Designing a minibinder against a hemerythrin domain

How does a small protein grip a helical surface crowded with carboxylates? Charged groups are comfortable in water, and covering them costs energy unless they find partners. This site, on a hemerythrin domain-containing protein from Pseudomonadota, mixes many glutamates and aspartates with histidines, lysines, neutral polar residues and a few aliphatic side chains.

Target sequence: MSIFTYLKEDHREIQSLLEKIEQLGPESSAERDETFNQLKSKIILHSKAEERAFYNPLKESKRTKDEVEHGTEEHQEAETLLKELTDSSLVGSAWFQKFKTLKQALEHHIDEEETEIFSDAKKVMSDGEASQMEKDMKAAKKDEEQHRNIKDRDVA

The starting minibinder has 80 residues, with two helices joined by a loop: QASRAERERRDLLRQIFKALLFDLKKFIRFLRRRFRRKNRKNDDDDDDDEKKEKYDKRYVRYFIAQLIRLFAALIRIRRQ

Predicted starting complex, target first:
Amino acid sequence: MSIFTYLKEDHREIQSLLEKIEQLGPESSAERDETFNQLKSKIILHSKAEERAFYNPLKESKRTKDEVEHGTEEHQEAETLLKELTDSSLVGSAWFQKFKTLKQALEHHIDEEETEIFSDAKKVMSDGEASQMEKDMKAAKKDEEQHRNIKDRDVA
Amino acid sequence: QASRAERERRDLLRQIFKALLFDLKKFIRFLRRRFRRKNRKNDDDDDDDEKKEKYDKRYVRYFIAQLIRLFAALIRIRRQ
Repeated sequence: MSIFTYLKEDHREIQSLLEKIEQLGPESSAERDETFNQLKSKIILHSKAEERAFYNPLKESKRTKDEVEHGTEEHQEAETLLKELTDSSLVGSAWFQKFKTLKQALEHHIDEEETEIFSDAKKVMSDGEASQMEKDMKAAKKDEEQHRNIKDRDVA
Repeated sequence: QASRAERERRDLLRQIFKALLFDLKKFIRFLRRRFRRKNRKNDDDDDDDEKKEKYDKRYVRYFIAQLIRLFAALIRIRRQ
């Protein structure tokens, strides 16, 4: 499995969680809160691992540098929206409107990545490099997940 | 003092306005990136003009779709 297939699988999981929250609607519920927590964790782990294993190596090529820097900016925008959805006093339709802003921004980011960034990345890497990036992505995700889990246990 | 329903309506309107500003800022950023790309048209790395044109069209469609969504939301609030 290559980095491109691996990233697409993550994107489908993120999109499924986004759709589930949209279908649950503007009213707060335990199911929506649980789904949003899953979405938040998935986006953060995916984005941090992707920056380490995929974007950072691609910054060394003129073909891909501007695109992955733009992708990093879009990750930061998404993280800001996630914090606002978590920390604000927004409820009901106001919360849901901000969630739709997040959903549309992520859908656009995913489309951009799968159409533009993947195309240019394939022009500057071999199949062997793509396979190694998949391994690095998995390792980065596990490392990021372990740091977050260790922090939670220390507080308990 | 404003009622709970009035505060919730006001909060929704504020979020719609913030979404419009968010999308406008992204569009301005897109225009700046597009301008930089065109000023480098003599670079030998720009062999994908068809691909860049497709990207630009998709971005404009995305931006227009967000405007339509947000103005539809404003119309629905006014009818309430």

Every verdict on binding comes from a predicted assessment of the interface, so outcomes and structures alike are computed, not measured. Substituted residues always belong to the binder, and the partners they touch belong to the target.

1. Consider Q15V, Y55A and Y59R. In helix 1, Gln15 lies against target Leu90, Ala94 and Gln97 and hydrogen-bonds to Lys98. In helix 2, Tyr55 meets target Glu112 and Glu116, and Tyr59 rests on His108. Does this variant raise, lower or preserve predicted binding? Prediction: Raises it, and all three substitutions carry forward. In a shifted pose, Val15 nestles against Leu90, Gln97 and Lys98, Ala55 has no steady partner, and Arg59 forms salt bridges with Asp111 and Glu116 and a hydrogen bond to Thr115. Binder Arg37 also reaches Glu116. Better charge matching plausibly helps, though no substitution can be credited alone.

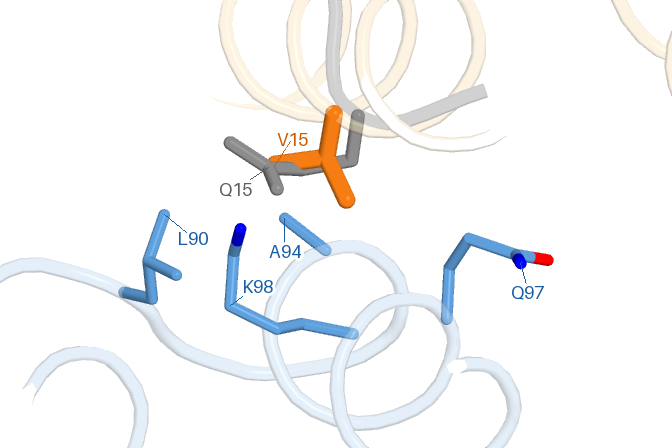
Q15V, with the old side chain gray, the new one orange, and target Leu90, Ala94, Gln97 and Lys98 blue. The close-ups each come from a single predicted structure, whose polar contacts are dashed; the discussion ignores those that don't recur across predictions.

2. K26E, R37S and R58F replace salt-bridging residues: Lys26 pairs with target Glu74 and Glu77, Arg37 with Glu116, and Arg58 with Asp111. Is modelled binding stronger or weaker than in the best design so far? Prediction: Far weaker. No reliable placement emerges. Removing three positive charges and setting a carboxylate beside two others probably spoils the electrostatic fit.

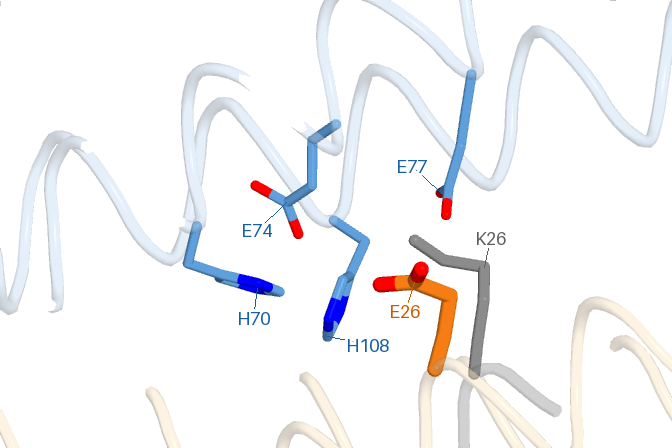
K26E with target His70, Glu74, Glu77 and His108.

3. K26R and R58K exchange basic residues at two of those bridges. F63D replaces a helix 2 ring resting on target His108, and L70F a leucine grazing Gln97. In which direction do they push computed binding? Prediction: Sharply downward. Arg26 leaves the glutamates to hydrogen-bond with Gln104, Lys58 only brushes Asp111, Asp63 skims Gln104, and Phe70 finds no lasting contact. Side-chain geometry may matter as well as charge, and an acid seems a poor replacement for the ring.

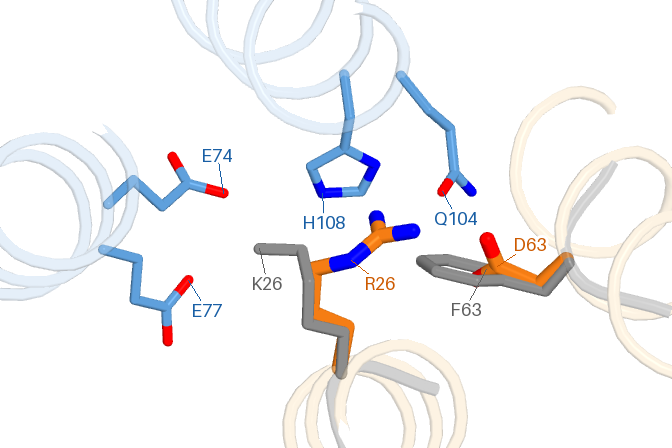
K26R and F63D with target Glu74, Glu77, Gln104 and His108.

4. Binder Phe22 covers target Glu77, Leu81, Thr101 and Ala105. Asp11 grazes Ser89 and Ala94, Ala19 grazes Gln97 and Thr101, and the loop's Asp44 pairs with Arg63. How do D11E, A19G, F22P and D44S change expected affinity? Prediction: They probably lower it greatly. The binder's position becomes uncertain. Proline lacks a backbone hydrogen-bond donor and glycine adds flexibility, so helix 1 may be destabilized just where it loses a broad contact.

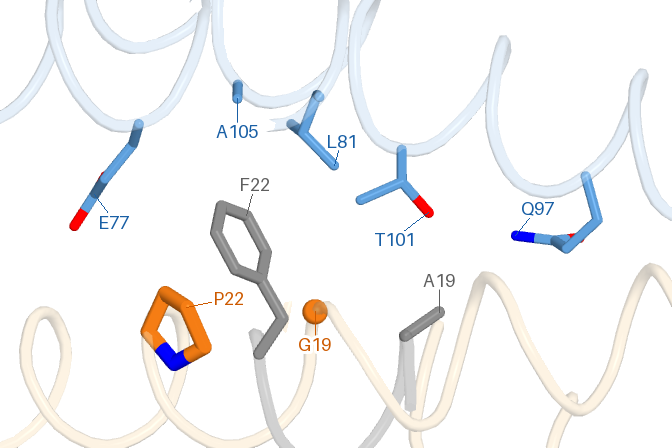
F22P and A19G laid onto the earlier design's pose, with target Glu77, Leu81, Gln97, Thr101 and Ala105.

5. Binder Arg33 lies on target His70 and pairs with Glu112, Arg37 pairs with Glu116, Asp48 hydrogen-bonds to Ser119, and Leu70 brushes Gln97. Might R33A, R37H, D48F and L70V make a weaker predicted binder? Prediction: Yes, much weaker. The pose moves, none of the new residues holds a contact, and binder Arg59 loses its bonds to Asp111 and Thr115. The loss of several polar links is the likely cause.

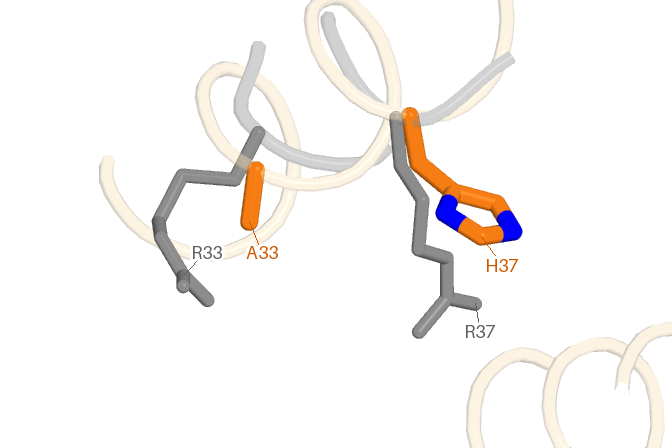
R33A and R37H, with the old binder laid onto the new pose and no target residue near enough to draw.

6. L12Y changes a leucine against target Ser93 and Ala94, R29P an arginine that touches His70 and bridges to Glu77, and L70F the light contact with Gln97. Is this an upgrade? Prediction: No, a large downgrade. The complex cannot be modelled with confidence. Proline removes a positive charge and may distort helix 1, while the larger rings could add crowding.

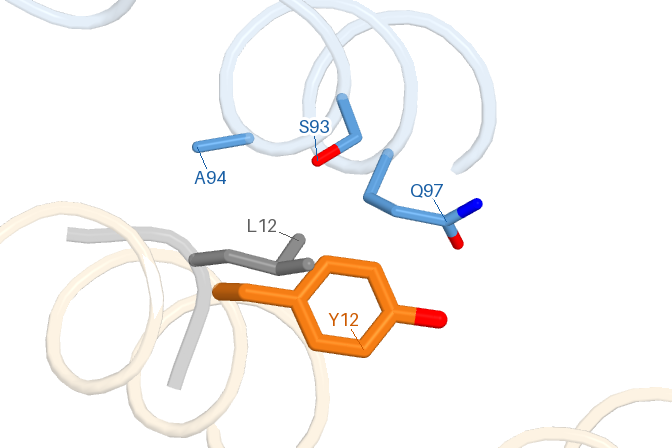
L12Y with target Ser93, Ala94 and Gln97.

7. Consider R33T, K52R and Q66T. Arg33 engages target His70 and Glu112, Lys52 lies along Glu116 and pairs with Asp120, and Gln66 hydrogen-bonds to Gln104. Is predicted binding raised, lowered or preserved? Prediction: Lowered. Thr33 loses touch and Thr66 scarcely reaches Gln104. Arg52 keeps Asp120 but sits near the like-charged Lys123, and binder Arg29 loses its bridge to Glu77. Threonine may be too short at both positions.

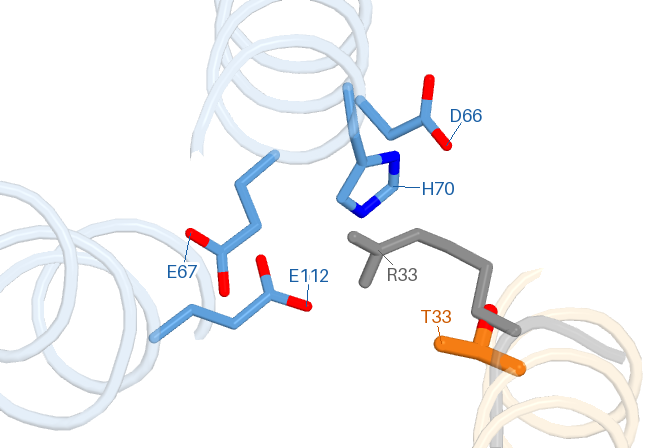
R33T with target Asp66, Glu67, His70 and Glu112.

8. Binder Ile16 rests on target Gln97, Phe30 skims His108 and Glu112, and Arg59 holds Asp111, Thr115 and Glu116. Pick the word for modelled binding with I16L, F30H and R59Q: stronger or weaker? Prediction: Much weaker. Leu16 keeps Gln97, His30 has no stable partner, and Gln59 hydrogen-bonds to His108, which binder Phe63 releases. A neutral amide cannot reproduce arginine's two salt bridges, making R59Q the leading suspect.

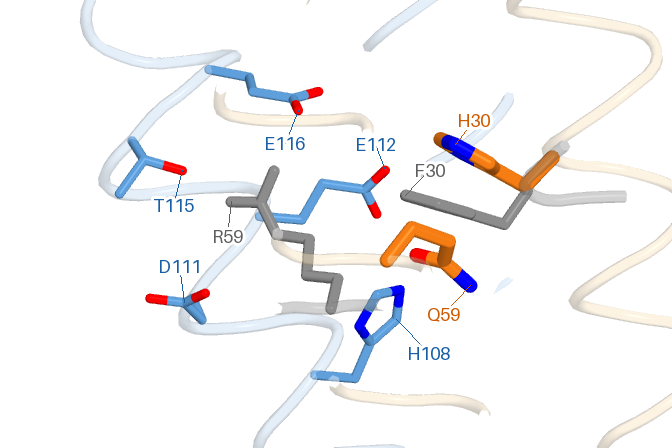
R59Q and F30H with target His108, Asp111, Glu112, Thr115 and Glu116.

9. Binder Lys26 bridges target Glu74 and Glu77, the loop's Arg40 brushes Asp66, Phe63 meets His108, and Gln66 bonds to Gln104. Which way do K26Q, R40K, F63L and Q66Y push computed binding? Prediction: Steeply downward. Gln26 hydrogen-bonds to Gln104, which Leu63 merely grazes. Lys40 pairs with Asp66, and Tyr66 bonds to Thr101 while lying against Gln104. These gains apparently fail to offset the lost double bridge and ring contact.

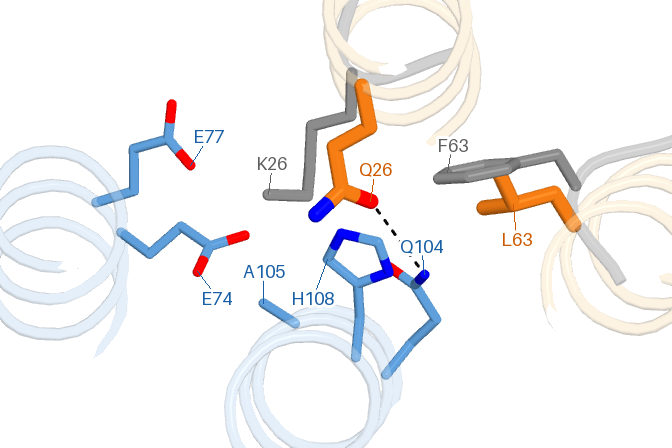
K26Q and F63L with target Glu74, Glu77, Gln104, Ala105 and His108.

10. F35K and R69E alter residues without steady target partners, while F63L alters the ring on target His108. How does expected affinity change? Prediction: It probably falls a long way. No trustworthy pose results. Losing the ring may contribute, but the contacts do not explain so large an effect.

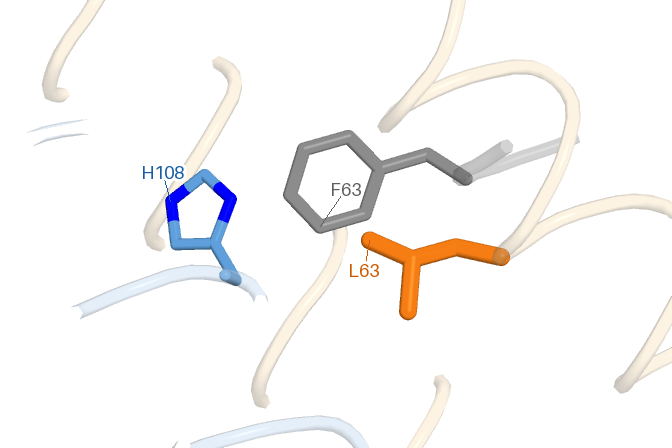
F63L laid onto the earlier design's pose, with target His108.

11. K26Q and R59Q replace the partners of target Glu74, Glu77, Asp111 and Glu116. R34Q changes a residue with no regular contact, and Q66F one bonded to Gln104. Would you expect a weaker binder? Prediction: Yes, far weaker. Gln26 hydrogen-bonds to His108, Gln59 just reaches it, and Gln34 and Phe66 hold nothing steadily. Neutralizing two doubly bridged positions probably dominates.

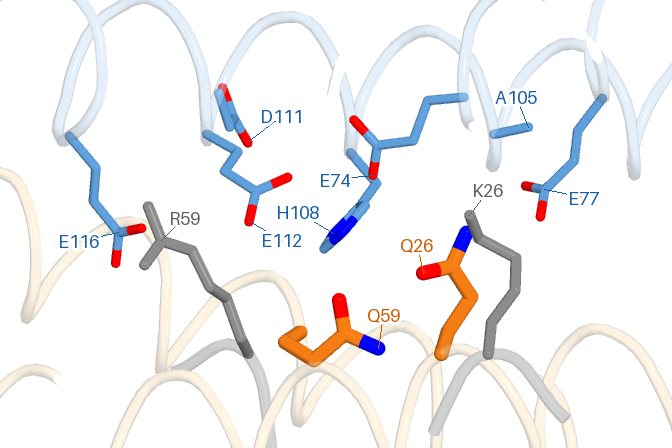
R59Q and K26Q with target Glu74, Glu77, Ala105, His108, Asp111, Glu112 and Glu116.

12. Binder Glu8 grazes target Val91, Phe30 skims His108 and Glu112, and Asp48 hydrogen-bonds to Ser119. Is the variant with E8L, F30Y and D48A an upgrade? Prediction: No, a severe downgrade. The binder has no dependable placement. Alanine cannot keep the Ser119 bond, but such modest contacts leave the size of the drop unexplained.

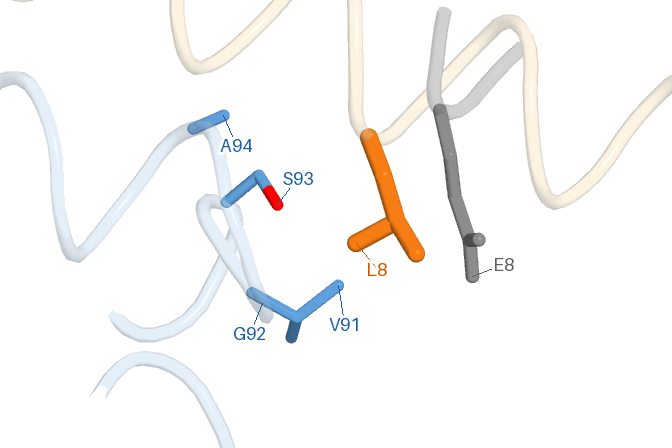
E8L laid onto the earlier design's pose, with target Val91, Gly92, Ser93 and Ala94.

13. Consider D11A, D23T, F30H and Q66F. Asp11 lightly touches target Ser89 and Ala94, Asp23 brushes Gln104, Phe30 skims His108 and Glu112, and Gln66 bonds to Gln104. Do they raise, lower or preserve predicted binding? Prediction: They raise it, making this the best design so far. Ala11 and Thr23 remain marginal contacts, His30 settles against His108, and Phe66 spreads over Lys100, Thr101 and Gln104. Binder Ala19 and Lys26 gain packing with Thr101 and Ala105, respectively. Broader packing and two fewer negative charges plausibly suit this acidic target. F30H and Q66F each appear earlier in a losing variant lacking Arg59, so their value may depend on context.

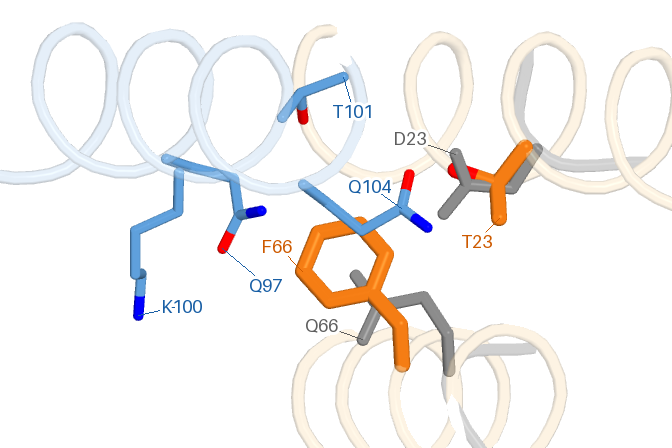
Q66F and D23T with target Gln97, Lys100, Thr101 and Gln104.

14. Binder Arg33 now bridges to target Asp66 and lies on His70. Glu8 grazes Val91, Arg37 pairs with Glu116, and Arg58 with Asp111. With E8I, R33V, R37K and R58I, is modelled binding stronger or weaker? Prediction: Far weaker. Lys37 bridges both Glu67 and Glu116, but the three aliphatic residues find no steady partners. Giving up two arginine bridges likely outweighs that gain.

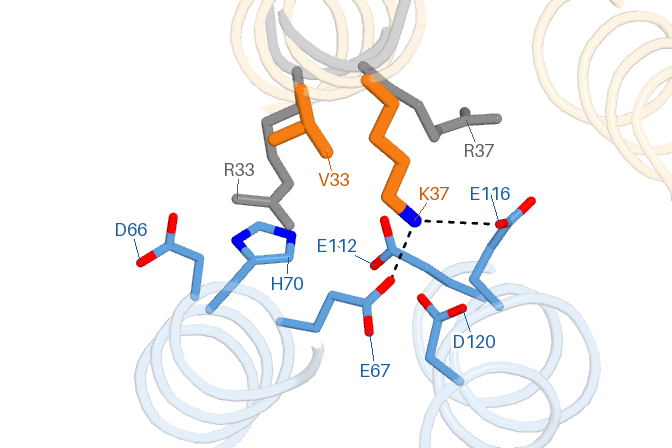
R37K and R33V with target Asp66, Glu67, His70, Glu112, Glu116 and Asp120.

15. R33W and R37P replace the arginines paired with target Asp66 and Glu116, and F63Q the ring against Gln104 and His108. In which direction does computed binding move? Prediction: Downward. Trp33 leans on Glu67, Pro37 is disengaged, and Gln63 only brushes the ring's former partners. Fewer salt bridges and thinner packing probably account for it, perhaps with helix strain from proline.

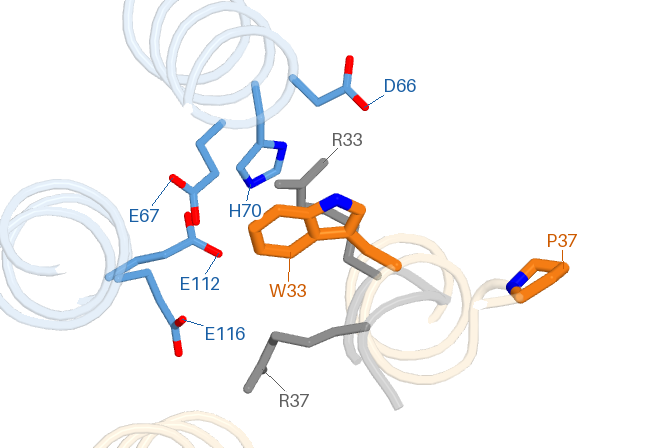
R33W and R37P with target Asp66, Glu67, His70, Glu112 and Glu116.

16. Binder Leu12 sits against target Ser93 and Ala94, while Arg37 and Arg58 pair with Glu116 and Asp111. How do L12A, R37K and R58L change expected affinity? Prediction: They probably lower it sharply. Lys37 again bridges Glu67 and Glu116, but Ala12 hardly reaches its neighbours and Leu58 loses Asp111. Reduced packing and the missing charge pair may both contribute.

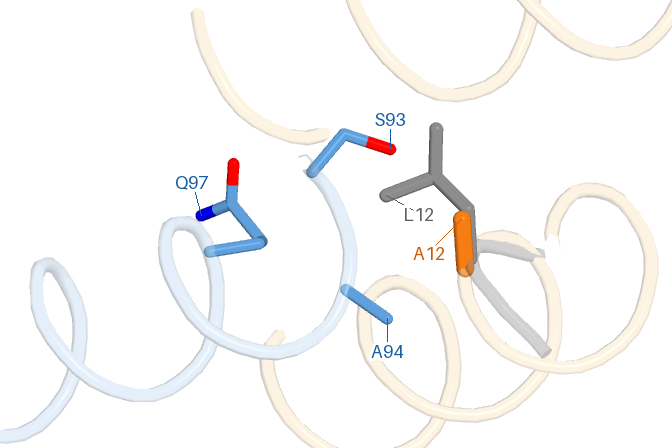
L12A with target Ser93, Ala94 and Gln97.

17. R69E, A73L and R79A change helix 2 residues that have no lasting target contact. Could you say whether they make a weaker predicted binder? Prediction: Not weaker, just about equivalent, and they are not kept. Glu69 pairs with target Lys100, Leu73 grazes Gln97, and Ala79 stays clear. Binder Ile16, Phe63 and Phe66 each lose a packing contact, so gains and losses may cancel.

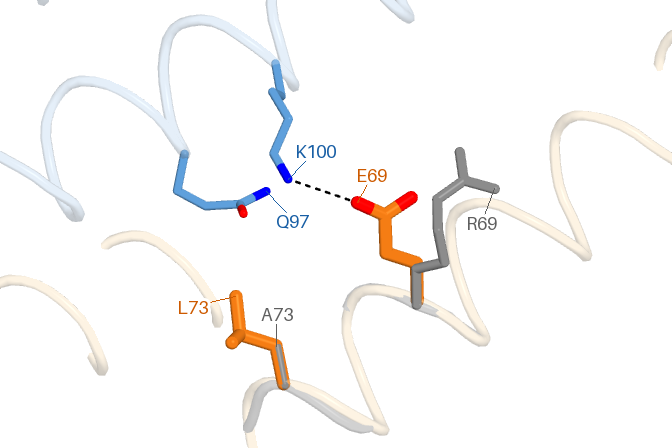
R69E and A73L with target Gln97 and Lys100.

18. A19S changes an alanine against target Thr101, while E50P and A73L change residues without steady partners. Is this an upgrade? Prediction: No, more of a sidegrade, and it is not kept. Ser19 adds a hydrogen bond to Thr101 and Leu73 brushes Gln97. Binder Leu70 takes over from Ile16 against Gln97, and Asp48 loses its bond to Ser119. The exchange appears roughly even.

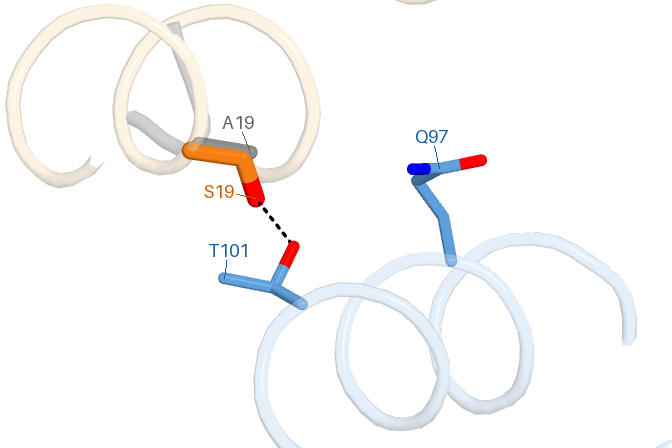
A19S with target Gln97 and Thr101.

The best design overall is variant 13, carrying D11A, Q15V, D23T, F30H, Y55A, Y59R and Q66F. It is predicted to bind better than the start, with a confidently modelled interface.

Final sequence: QASRAERERRALLRVIFKALLFTLKKFIRHLRRRFRRKNRKNDDDDDDDEKKEKADKRRVRYFIAFLIRLFAALIRIRRQ

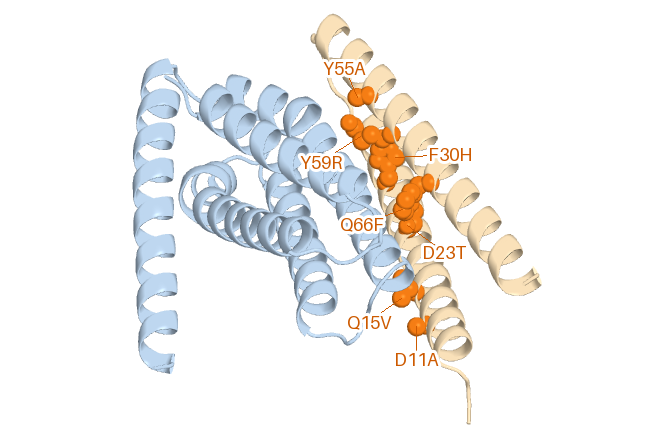
The final complex, with the target pale blue, the binder pale orange, and side chains that differ from the start as orange spheres.

The predictions favor long, positive side chains facing the target's acids: Lys26 at Glu74 and Glu77, Arg29 at Glu73 and Glu77, Arg33 at Asp66, Arg37 at Glu116, Lys52 at Asp120, Arg58 at Asp111, and Arg59 between Asp111 and Glu116. Charge alone may not suffice, since arginine at binder position 26 misses the lysine's partners.

Along the less acidic stretch from target Leu81 to His108, they favor packing: aliphatic binder residues at 12, 15 and 16, a small one at 19, and rings at 22, 30, 63 and 66.

They disfavor neutralizing or reversing the bridging charges, replacing binder Phe63, and putting proline in helix 1, although proline is tolerated at position 50, early in helix 2. Because every variant combines substitutions, these preferences are inferences, best supported where losses recur: binder positions 26, 33, 37, 58, 59 and 63.